Student: The target is a DUF1871 family protein from Acidiphilium.

Target sequence: MTTDNEAISRLRKTVSDILWNDWDPIGISSFSNARDEYDAYVIPICRLLAARPDQAAIYDELVHLAQDIIGLDTVDADSTSKAARKLYLLTV

Starting minibinder: QTEAEEAVLAFIELAIKAGDRRALLRAAKYFLKMFQRSRQEDGEESEEEAERYLELYREAKDAFARLQQ

Co-folded model of the target and the binder:
């Protein structure tokens, strides 16, 4: 196992945990059987983070995923801001 | 399962057989809205209803994705 491969796996797990525990725009974190619901967004978000975005760009991507991809009418700004900050901190 | 739930599951199977991806996408978005309405209500009955809509949402979404390529 290479250090790069281990680091990528750790990053993906950390992103998955942030999306589930902090973001959770659908509000499903109490339904453990749905734990993988946001996993389709992990790799796209990792690619965004590799571009070293500012926090606002991460926030806007999360809003886009919630409203345009998932289809939610409204998005909780507090949880989305918290998730965006945690994701941003992974890049510094 | 309720009679309405059985009818929805049968609709999902028919949409899969027909390759009707738009029908599956519409079903998924409908179930997502019903899930959110159920979560806004208090009580154990609303929790069970929300869980059923979440399952239907995920089934329709997964079927839509499988028909993509």
């Amino acid at each position: 196992m290479t250090t790069d491969n281990e680091a990528i796996s750790r990053l993906r797990k950390t992103v998955s945990d942030i999306l589930w525990n902090d973001w959770d725009p659908i509000g499903i974190s109490s339904f453990s059987n749905a734990r993988d619901e946001y996993d389709a967004y992990v790799i796209p978000i990792c690619r965004l983070l590799a571009a070293r975005p500012d926090q606002a760009a991460i926030y806007d991507e999360l809003v886009h995923l919630a409203q345009d991809i998932i289809g939610l009418d409204t998005v909780d700004a507090d949880s989305t801001s918290k998730a965006a900050r945690k994701l941003y901190l992974l890049t510094v | 399962q309720t009679e309405a739930e059985e009818a929805v599951l049968a609709f999902i199977e028919l949409a899969i057989k027909a390759g009707d991806r738009r029908a599956l996408l519409r079903a998924a978005k409908y179930f997502l809205k019903m899930f959110q309405r159920s979560r806004q209500e208090d009580g154990e009955e609303s929790e069970e209803e929300a869980e059923r809509y979440l399952e239907l949402y995920r089934e329709a979404k997964d079927a839509f994705a499988r028909l993509q390529q």

Tutor: The structures and binding outcomes here are all computational predictions, and none has been measured.

Student: What happens with lysine in place of the binder's Leu32 and glutamine in place of its Lys61?

Tutor: The variant ranks far worse than the starting design, which remains the baseline, and has no reliable predicted pose. Leu32 originally rests against the target's Ile26 and Leu72, and Lys61 forms a salt bridge with the target's Glu37. Putting a charge in a greasy patch and removing an ion pair could each be costly.

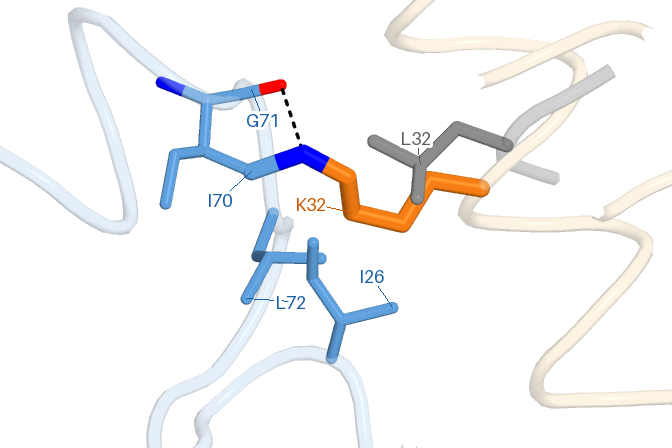
Lysine in place of Leu32 is shown near the target's Ile26, Ile70 and Leu72, with the old side chain gray, the new one orange and target residues blue. Throughout, dashed lines are the polar contacts of just the one model drawn; some don't hold up in repeat predictions, and the text doesn't count them.

Student: And tryptophan in place of the binder's Leu54?

Tutor: That is a large predicted loss, with no dependable pose. Leu54, on the third helix, fits against the target's Ile28 and Phe31. Tryptophan is also hydrophobic, so its bulk is the likelier problem.

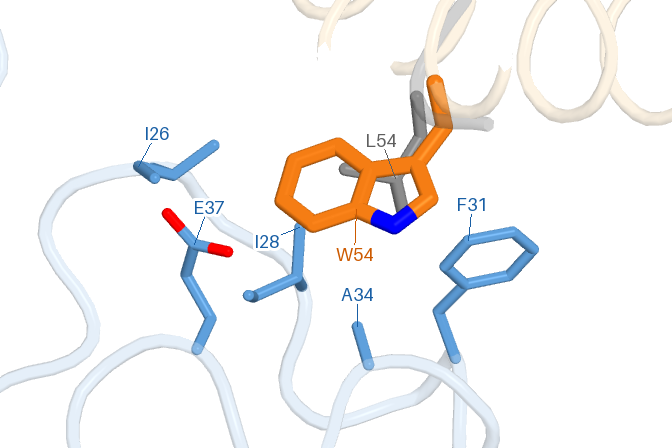
Tryptophan in place of Leu54 is shown with the target's Ile28, Phe31 and Ala34.

Student: What about valine in place of the binder's Leu32?

Tutor: It is superior by the score and becomes the baseline. Valine keeps the contacts with the target's Ile26 and Leu72 and adds Ile70. The binder's Lys29 now touches the target's Gly71 and hydrogen-bonds to the Asp68 backbone, while the binder's Gln36 bonds to the backbone of the target's Pro25. The binder's Glu47 largely slips off the target's Phe31. A shorter hydrophobic side chain may let the second helix settle closer.

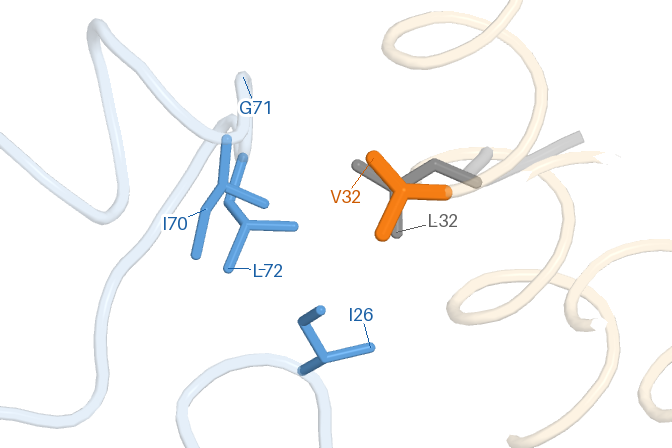
Valine in place of Leu32 is shown with the target's Ile26, Ile70 and Leu72.

Student: Suppose the binder has glutamate in place of Gln36 and tryptophan in place of Tyr57.

Tutor: The pair is predicted to destabilize the complex greatly, leaving its arrangement uncertain. In the baseline, Gln36 hydrogen-bonds to the backbone of the target's Pro25 and Ile26, while Tyr57 lies against the target's Ile26 and Glu37 and hydrogen-bonds to the latter. Glutamate cannot donate to a backbone carbonyl, and tryptophan lacks tyrosine's hydroxyl. Either could be responsible.

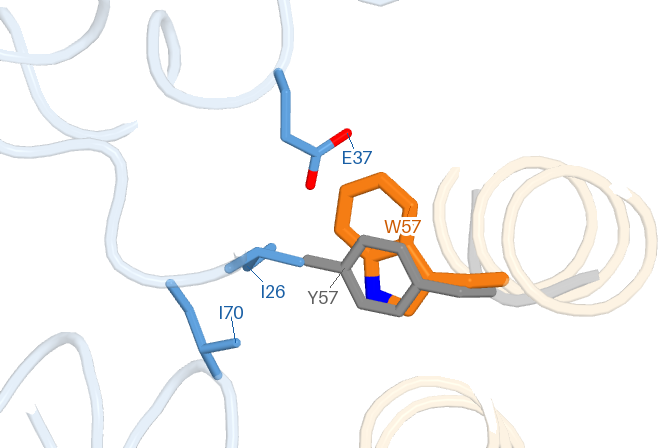
Tryptophan in place of Tyr57, laid onto the earlier pose, is shown with the target's Ile26, Glu37 and Ile70.

Student: How does the binder fare with methionine in place of Arg39 and arginine in place of Ala65?

Tutor: It ranks better, and both mutations join the baseline. Position 39 trades a hydrogen bond to the backbone of the target's Gly27 for contact with Phe31, whose ring suits a flexible, nonpolar methionine. Ala65 has no consistent contact, whereas arginine grazes the target's Glu37, Ala40 and Tyr41. Their contributions cannot be separated.

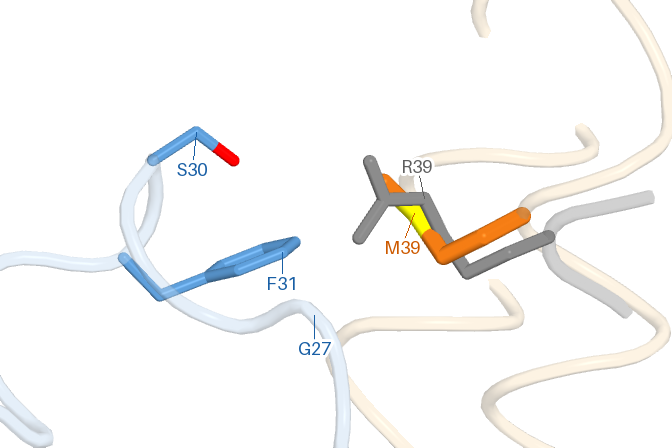
Methionine in place of Arg39 is shown with the target's Gly27, Ser30 and Phe31.

Student: What does aspartate in place of the binder's Arg58 do?

Tutor: The variant is far inferior by the score and cannot be placed with confidence. Arg58 lies against the target's Ala34 and forms salt bridges with its Asp36 and Glu37. Aspartate probably turns that attraction into repulsion.

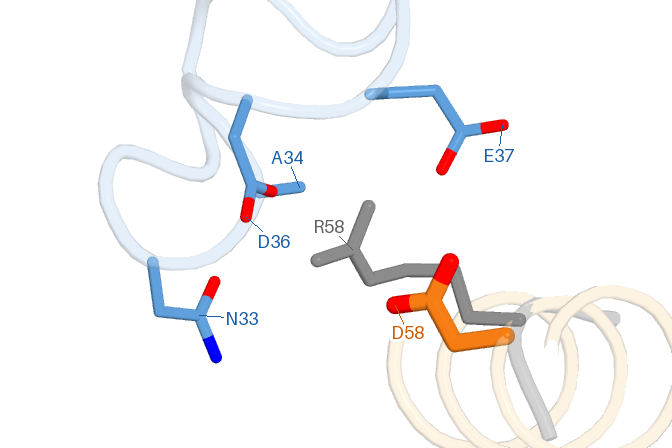
Aspartate in place of Arg58, laid onto the earlier pose, is shown with the target's Ala34, Asp36 and Glu37.

Student: And leucine in place of the binder's Phe35?

Tutor: It ranks worse. Phenylalanine spans the target's Ile26, Gly27, Ile28 and Phe31, but leucine reaches only the isoleucines. The binder's Met39 also shifts from the target's Phe31 to Ile26, and the binder's Gln36 comes against Ile26 and Leu72. Those additions apparently fail to make up for leaving Phe31 less covered.

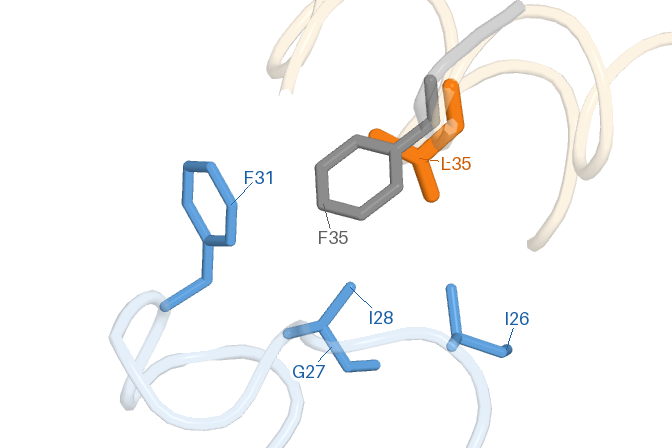
Leucine in place of Phe35 is shown with the target's Ile26, Ile28 and Phe31.

Student: What if the binder has alanine in place of Phe35 and asparagine in place of Arg58?

Tutor: The predicted loss is large, and no trustworthy pose emerges. Alanine offers little surface to the target's Ile26 to Phe31 loop, and neutral asparagine cannot make arginine's salt bridges to the target's Asp36 and Glu37. Both changes may contribute.

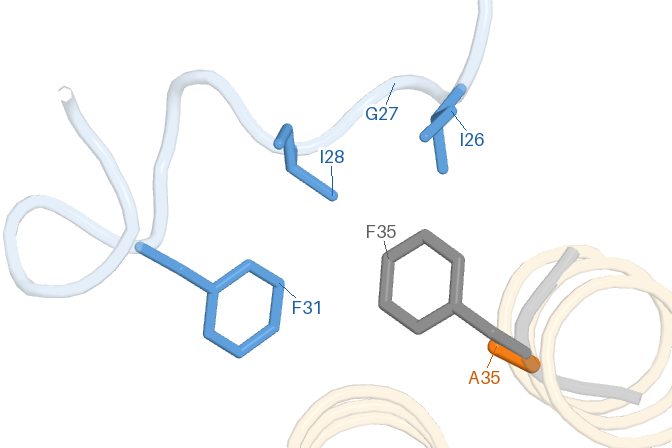
Alanine in place of Phe35, laid onto the earlier pose, is shown with the target's Ile26, Ile28 and Phe31.

Student: How about tyrosine in place of the binder's Phe35, with phenylalanine in place of its Gln36?

Tutor: This variant ranks much worse, again without a reliable pose. Tyrosine brings a hydroxyl to a mostly nonpolar contact, and phenylalanine cannot make glutamine's hydrogen bonds to the backbone of the target's Pro25 and Ile26. Adjacent rings might also crowd the interface, though neither mutation can be singled out.

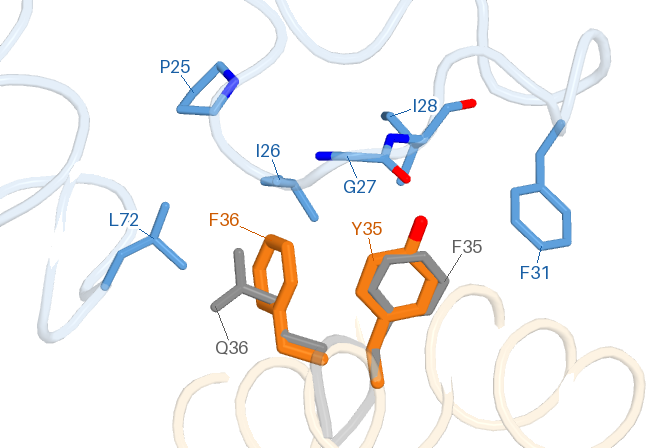
Tyrosine in place of Phe35 and phenylalanine in place of Gln36, laid onto the earlier pose, are shown with the target's Pro25, Ile26, Phe31 and Leu72.

Student: What comes of leucine in place of the binder's Arg58?

Tutor: It is predicted to destabilize the complex substantially. Leucine still touches the target's Ala34, but the salt bridges to Asp36 and Glu37 disappear. The binder's Phe35 also loses the target's Gly27, Ile28 and Phe31, while the binder's Val32, Lys33 and Gln36 gain contacts around the target's Gly71 and Leu72. Since both acidic and nonpolar replacements lose, arginine's positive charge probably helps hold the binder in position.

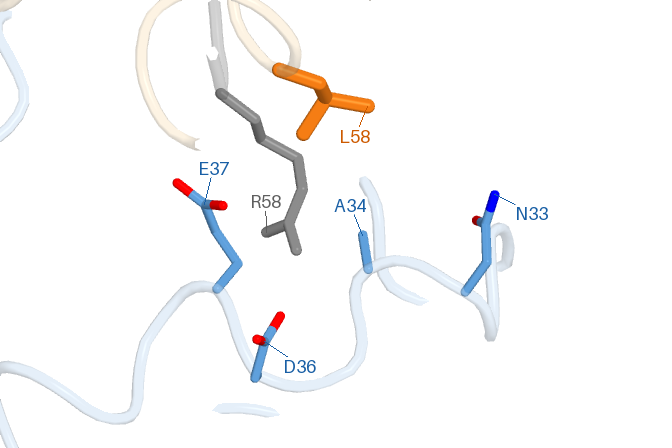
Leucine in place of Arg58 is shown with the target's Ala34, Asp36 and Glu37.

Student: And valine in place of the binder's Phe35, with arginine in place of its Glu47?

Tutor: That is a predicted gain, and both are carried into the baseline. Valine retains only the contact with the target's Ile26. Where Glu47 merely brushes the target's Phe31, however, arginine lies against it and hydrogen-bonds to both the side chain and backbone of Ser30. The binder's Gln36 gives up its bond to the target's Ile26 backbone, gains one to the Thr74 backbone and touches Leu72. Arg47 may supply the Phe31 coverage that the Leu35 variant lacks, but neither mutation is tested alone.

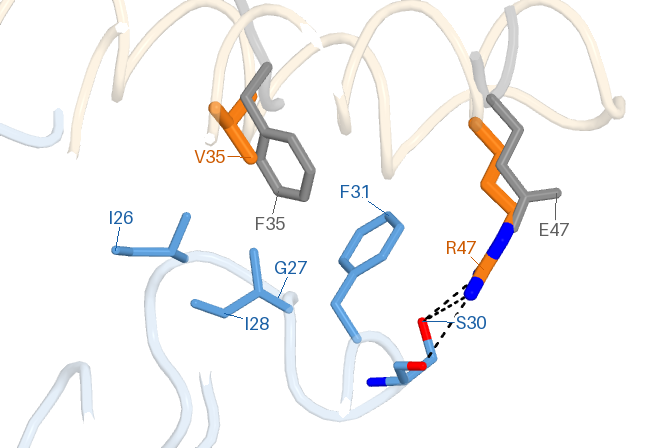
Valine in place of Phe35 and arginine in place of Glu47 are shown with the target's Ile26, Ser30 and Phe31.

Student: What about glutamine in place of the binder's Lys61, by itself?

Tutor: It ranks far worse. The salt bridge to the target's Glu37 is gone, and glutamine finds no lasting partner. With nothing else mutated, this suggests that the charge matters, since a long polar side chain does not suffice.

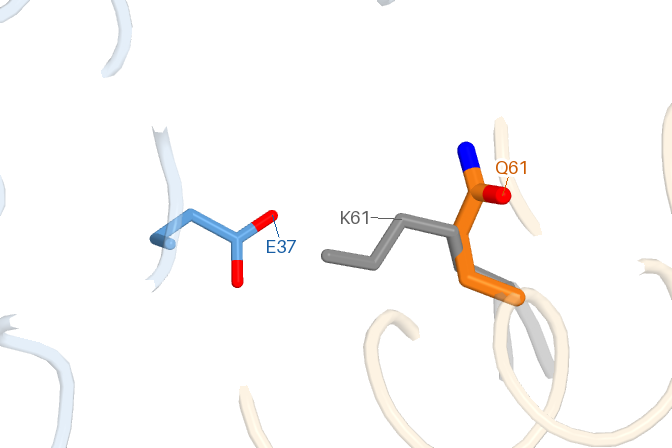
Glutamine in place of Lys61 is shown with the target's Glu37.

Student: Suppose the binder has phenylalanine in place of Val35 and lysine in place of Gln36.

Tutor: The result is inferior by the score. Phenylalanine regains the target's Gly27, Ile28 and Phe31. Lysine keeps glutamine's contacts with the target's Pro25 and Leu72, but exchanges the hydrogen bonds to Thr74 for a backbone bond and packing at Ile26. The binder's Lys61 also leaves the target's Glu37 for the Ile69 backbone. Those lost polar interactions may outweigh the recovered packing.

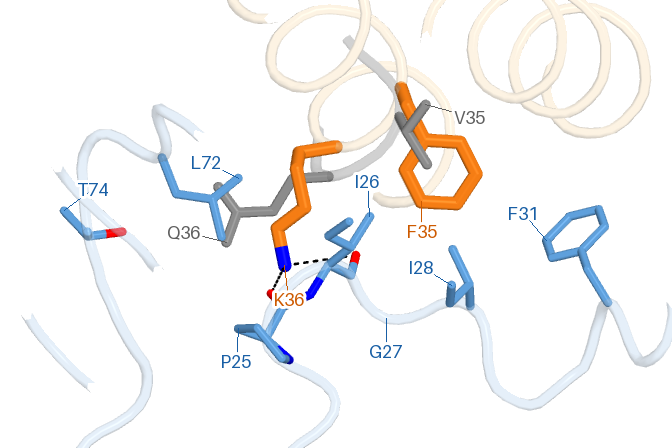
Phenylalanine in place of Val35 and lysine in place of Gln36 are shown with the target's Pro25, Ile26, Phe31 and Thr74.

Student: How does arginine in place of the binder's Ala10 do alongside glutamine in place of its Lys61?

Tutor: It is a predicted loss. Position 10, on the first helix, has no persistent target contact with either residue. Gln61 lacks the salt bridge to the target's Glu37 and only skims Ile69, while the binder's Gln36 swaps its bond to the target's Thr74 backbone for contact with Ile26. The contacts do not explain why this loss is smaller than with Gln61 alone.

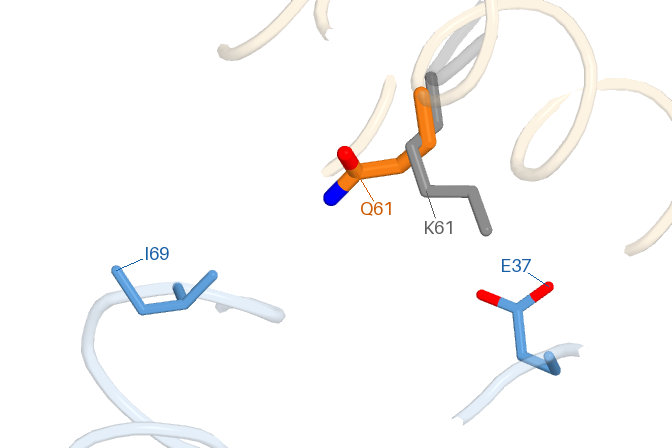
Glutamine in place of Lys61 is shown with the target's Glu37 and Ile69.

Student: And asparagine in place of the binder's Lys61?

Tutor: This ranks worse than the baseline. Asparagine hydrogen-bonds to the backbone of the target's Ile69, but that neutral bond seems an inadequate substitute for the ion pair with Glu37.

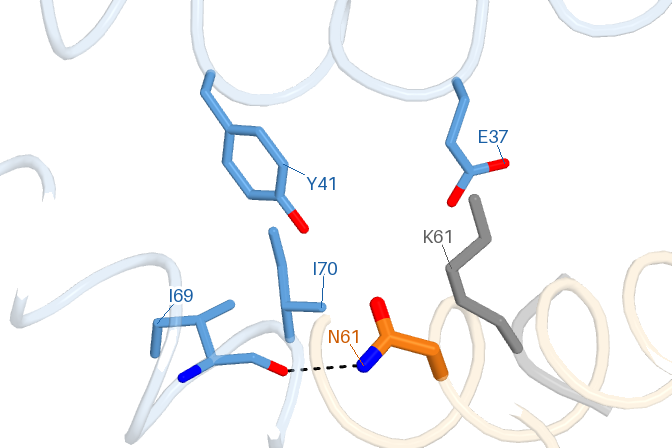
Asparagine in place of Lys61 is shown with the target's Glu37 and Ile69.

Student: What happens with glycine in place of the binder's Ala23 and glutamine in place of its Lys61?

Tutor: The variant is far inferior by the score. Gln61 bonds to the backbone of the target's Ile69 here, again without the Glu37 salt bridge. Neither residue at position 23 makes a regular target contact. Glycine could loosen the second helix, but Gln61 alone already gives a large loss.

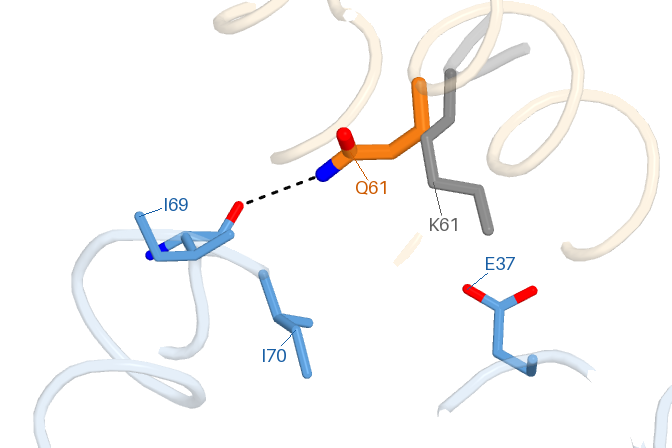
Glutamine in place of Lys61 is shown with the target's Glu37, Ile69 and Ile70.

Student: And lysine in place of the binder's Gln36, with glutamine in place of its Lys61?

Tutor: Together they are predicted to destabilize the complex greatly. Lys36 preserves the contact with the target's Leu72 and the backbone bonds to Pro25 and Thr74, but loses the bond to the Thr74 side chain. The binder's Ala50 newly touches the target's Phe31. Gln61 has no stable partner, and the missing Glu37 salt bridge could account for the result without any harm from Lys36.

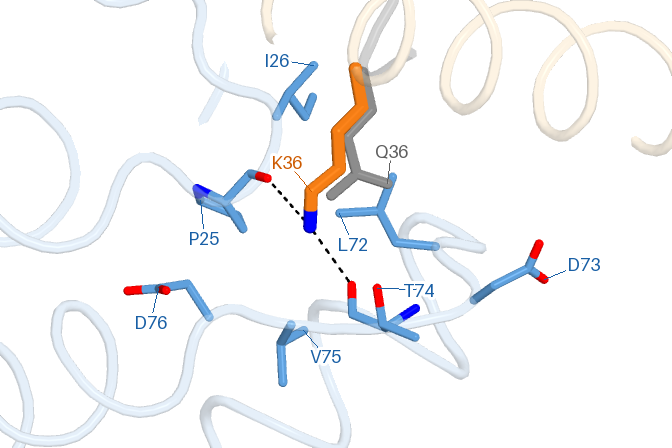
Lysine in place of Gln36 is shown with the target's Pro25, Leu72 and Thr74.

Student: Which design comes out best overall?

Tutor: The one carrying Val32, Val35, Met39, Arg47 and Arg65. It ranks far better than the start, and its interface is predicted with confidence.

Final sequence: QTEAEEAVLAFIELAIKAGDRRALLRAAKYFVKMVQRSMQEDGEESREEAERYLELYREAKDAFRRLQQ

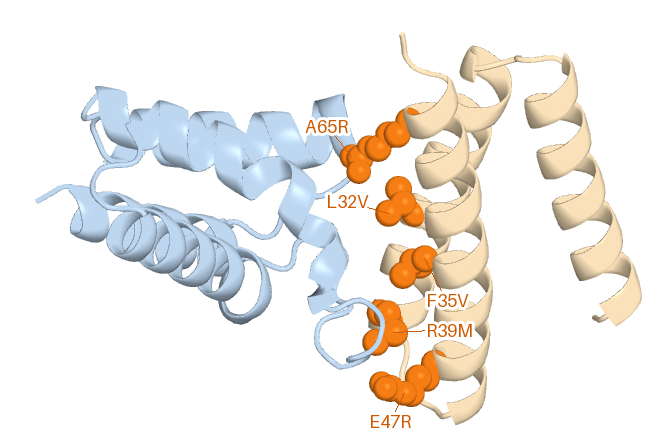
The final complex is shown with the target pale blue, the binder pale orange and the side chains that differ from the start as orange spheres.

Student: So what does this target want from a binder?

Tutor: The predictions favor long, positively charged side chains at binder positions 58 and 61, with arginine facing the target's Asp36 and Glu37 and lysine facing Glu37. Every variant that replaces either ranks worse. Nearby, the best design's Tyr57 hydrogen-bonds to the target's Glu37, and its Arg65 to Tyr41.

On the target's hydrophobic loops, the predictions favor a compact valine at binder position 32, against Ile26, Ile70 and Leu72, and leucine at 54, against Ile28 and Phe31. The binder's Met39 and Arg47 help cover the target's Phe31, and its Val35 is supported only in company with Arg47. Hydrogen-bond donors line the edges, with the binder's Lys29 reaching the target's Asp68, Gln36 reaching Pro25 and Thr74, and Arg47 reaching Ser30.

The clearest things to avoid in the binder are losing the charge at 58 or 61, tryptophan at 54, and leucine at 35 without other changes. Lysine at 32, alanine or tyrosine at 35, replacements for Gln36 and tryptophan at 57 are also suspect, though they appear only in combinations.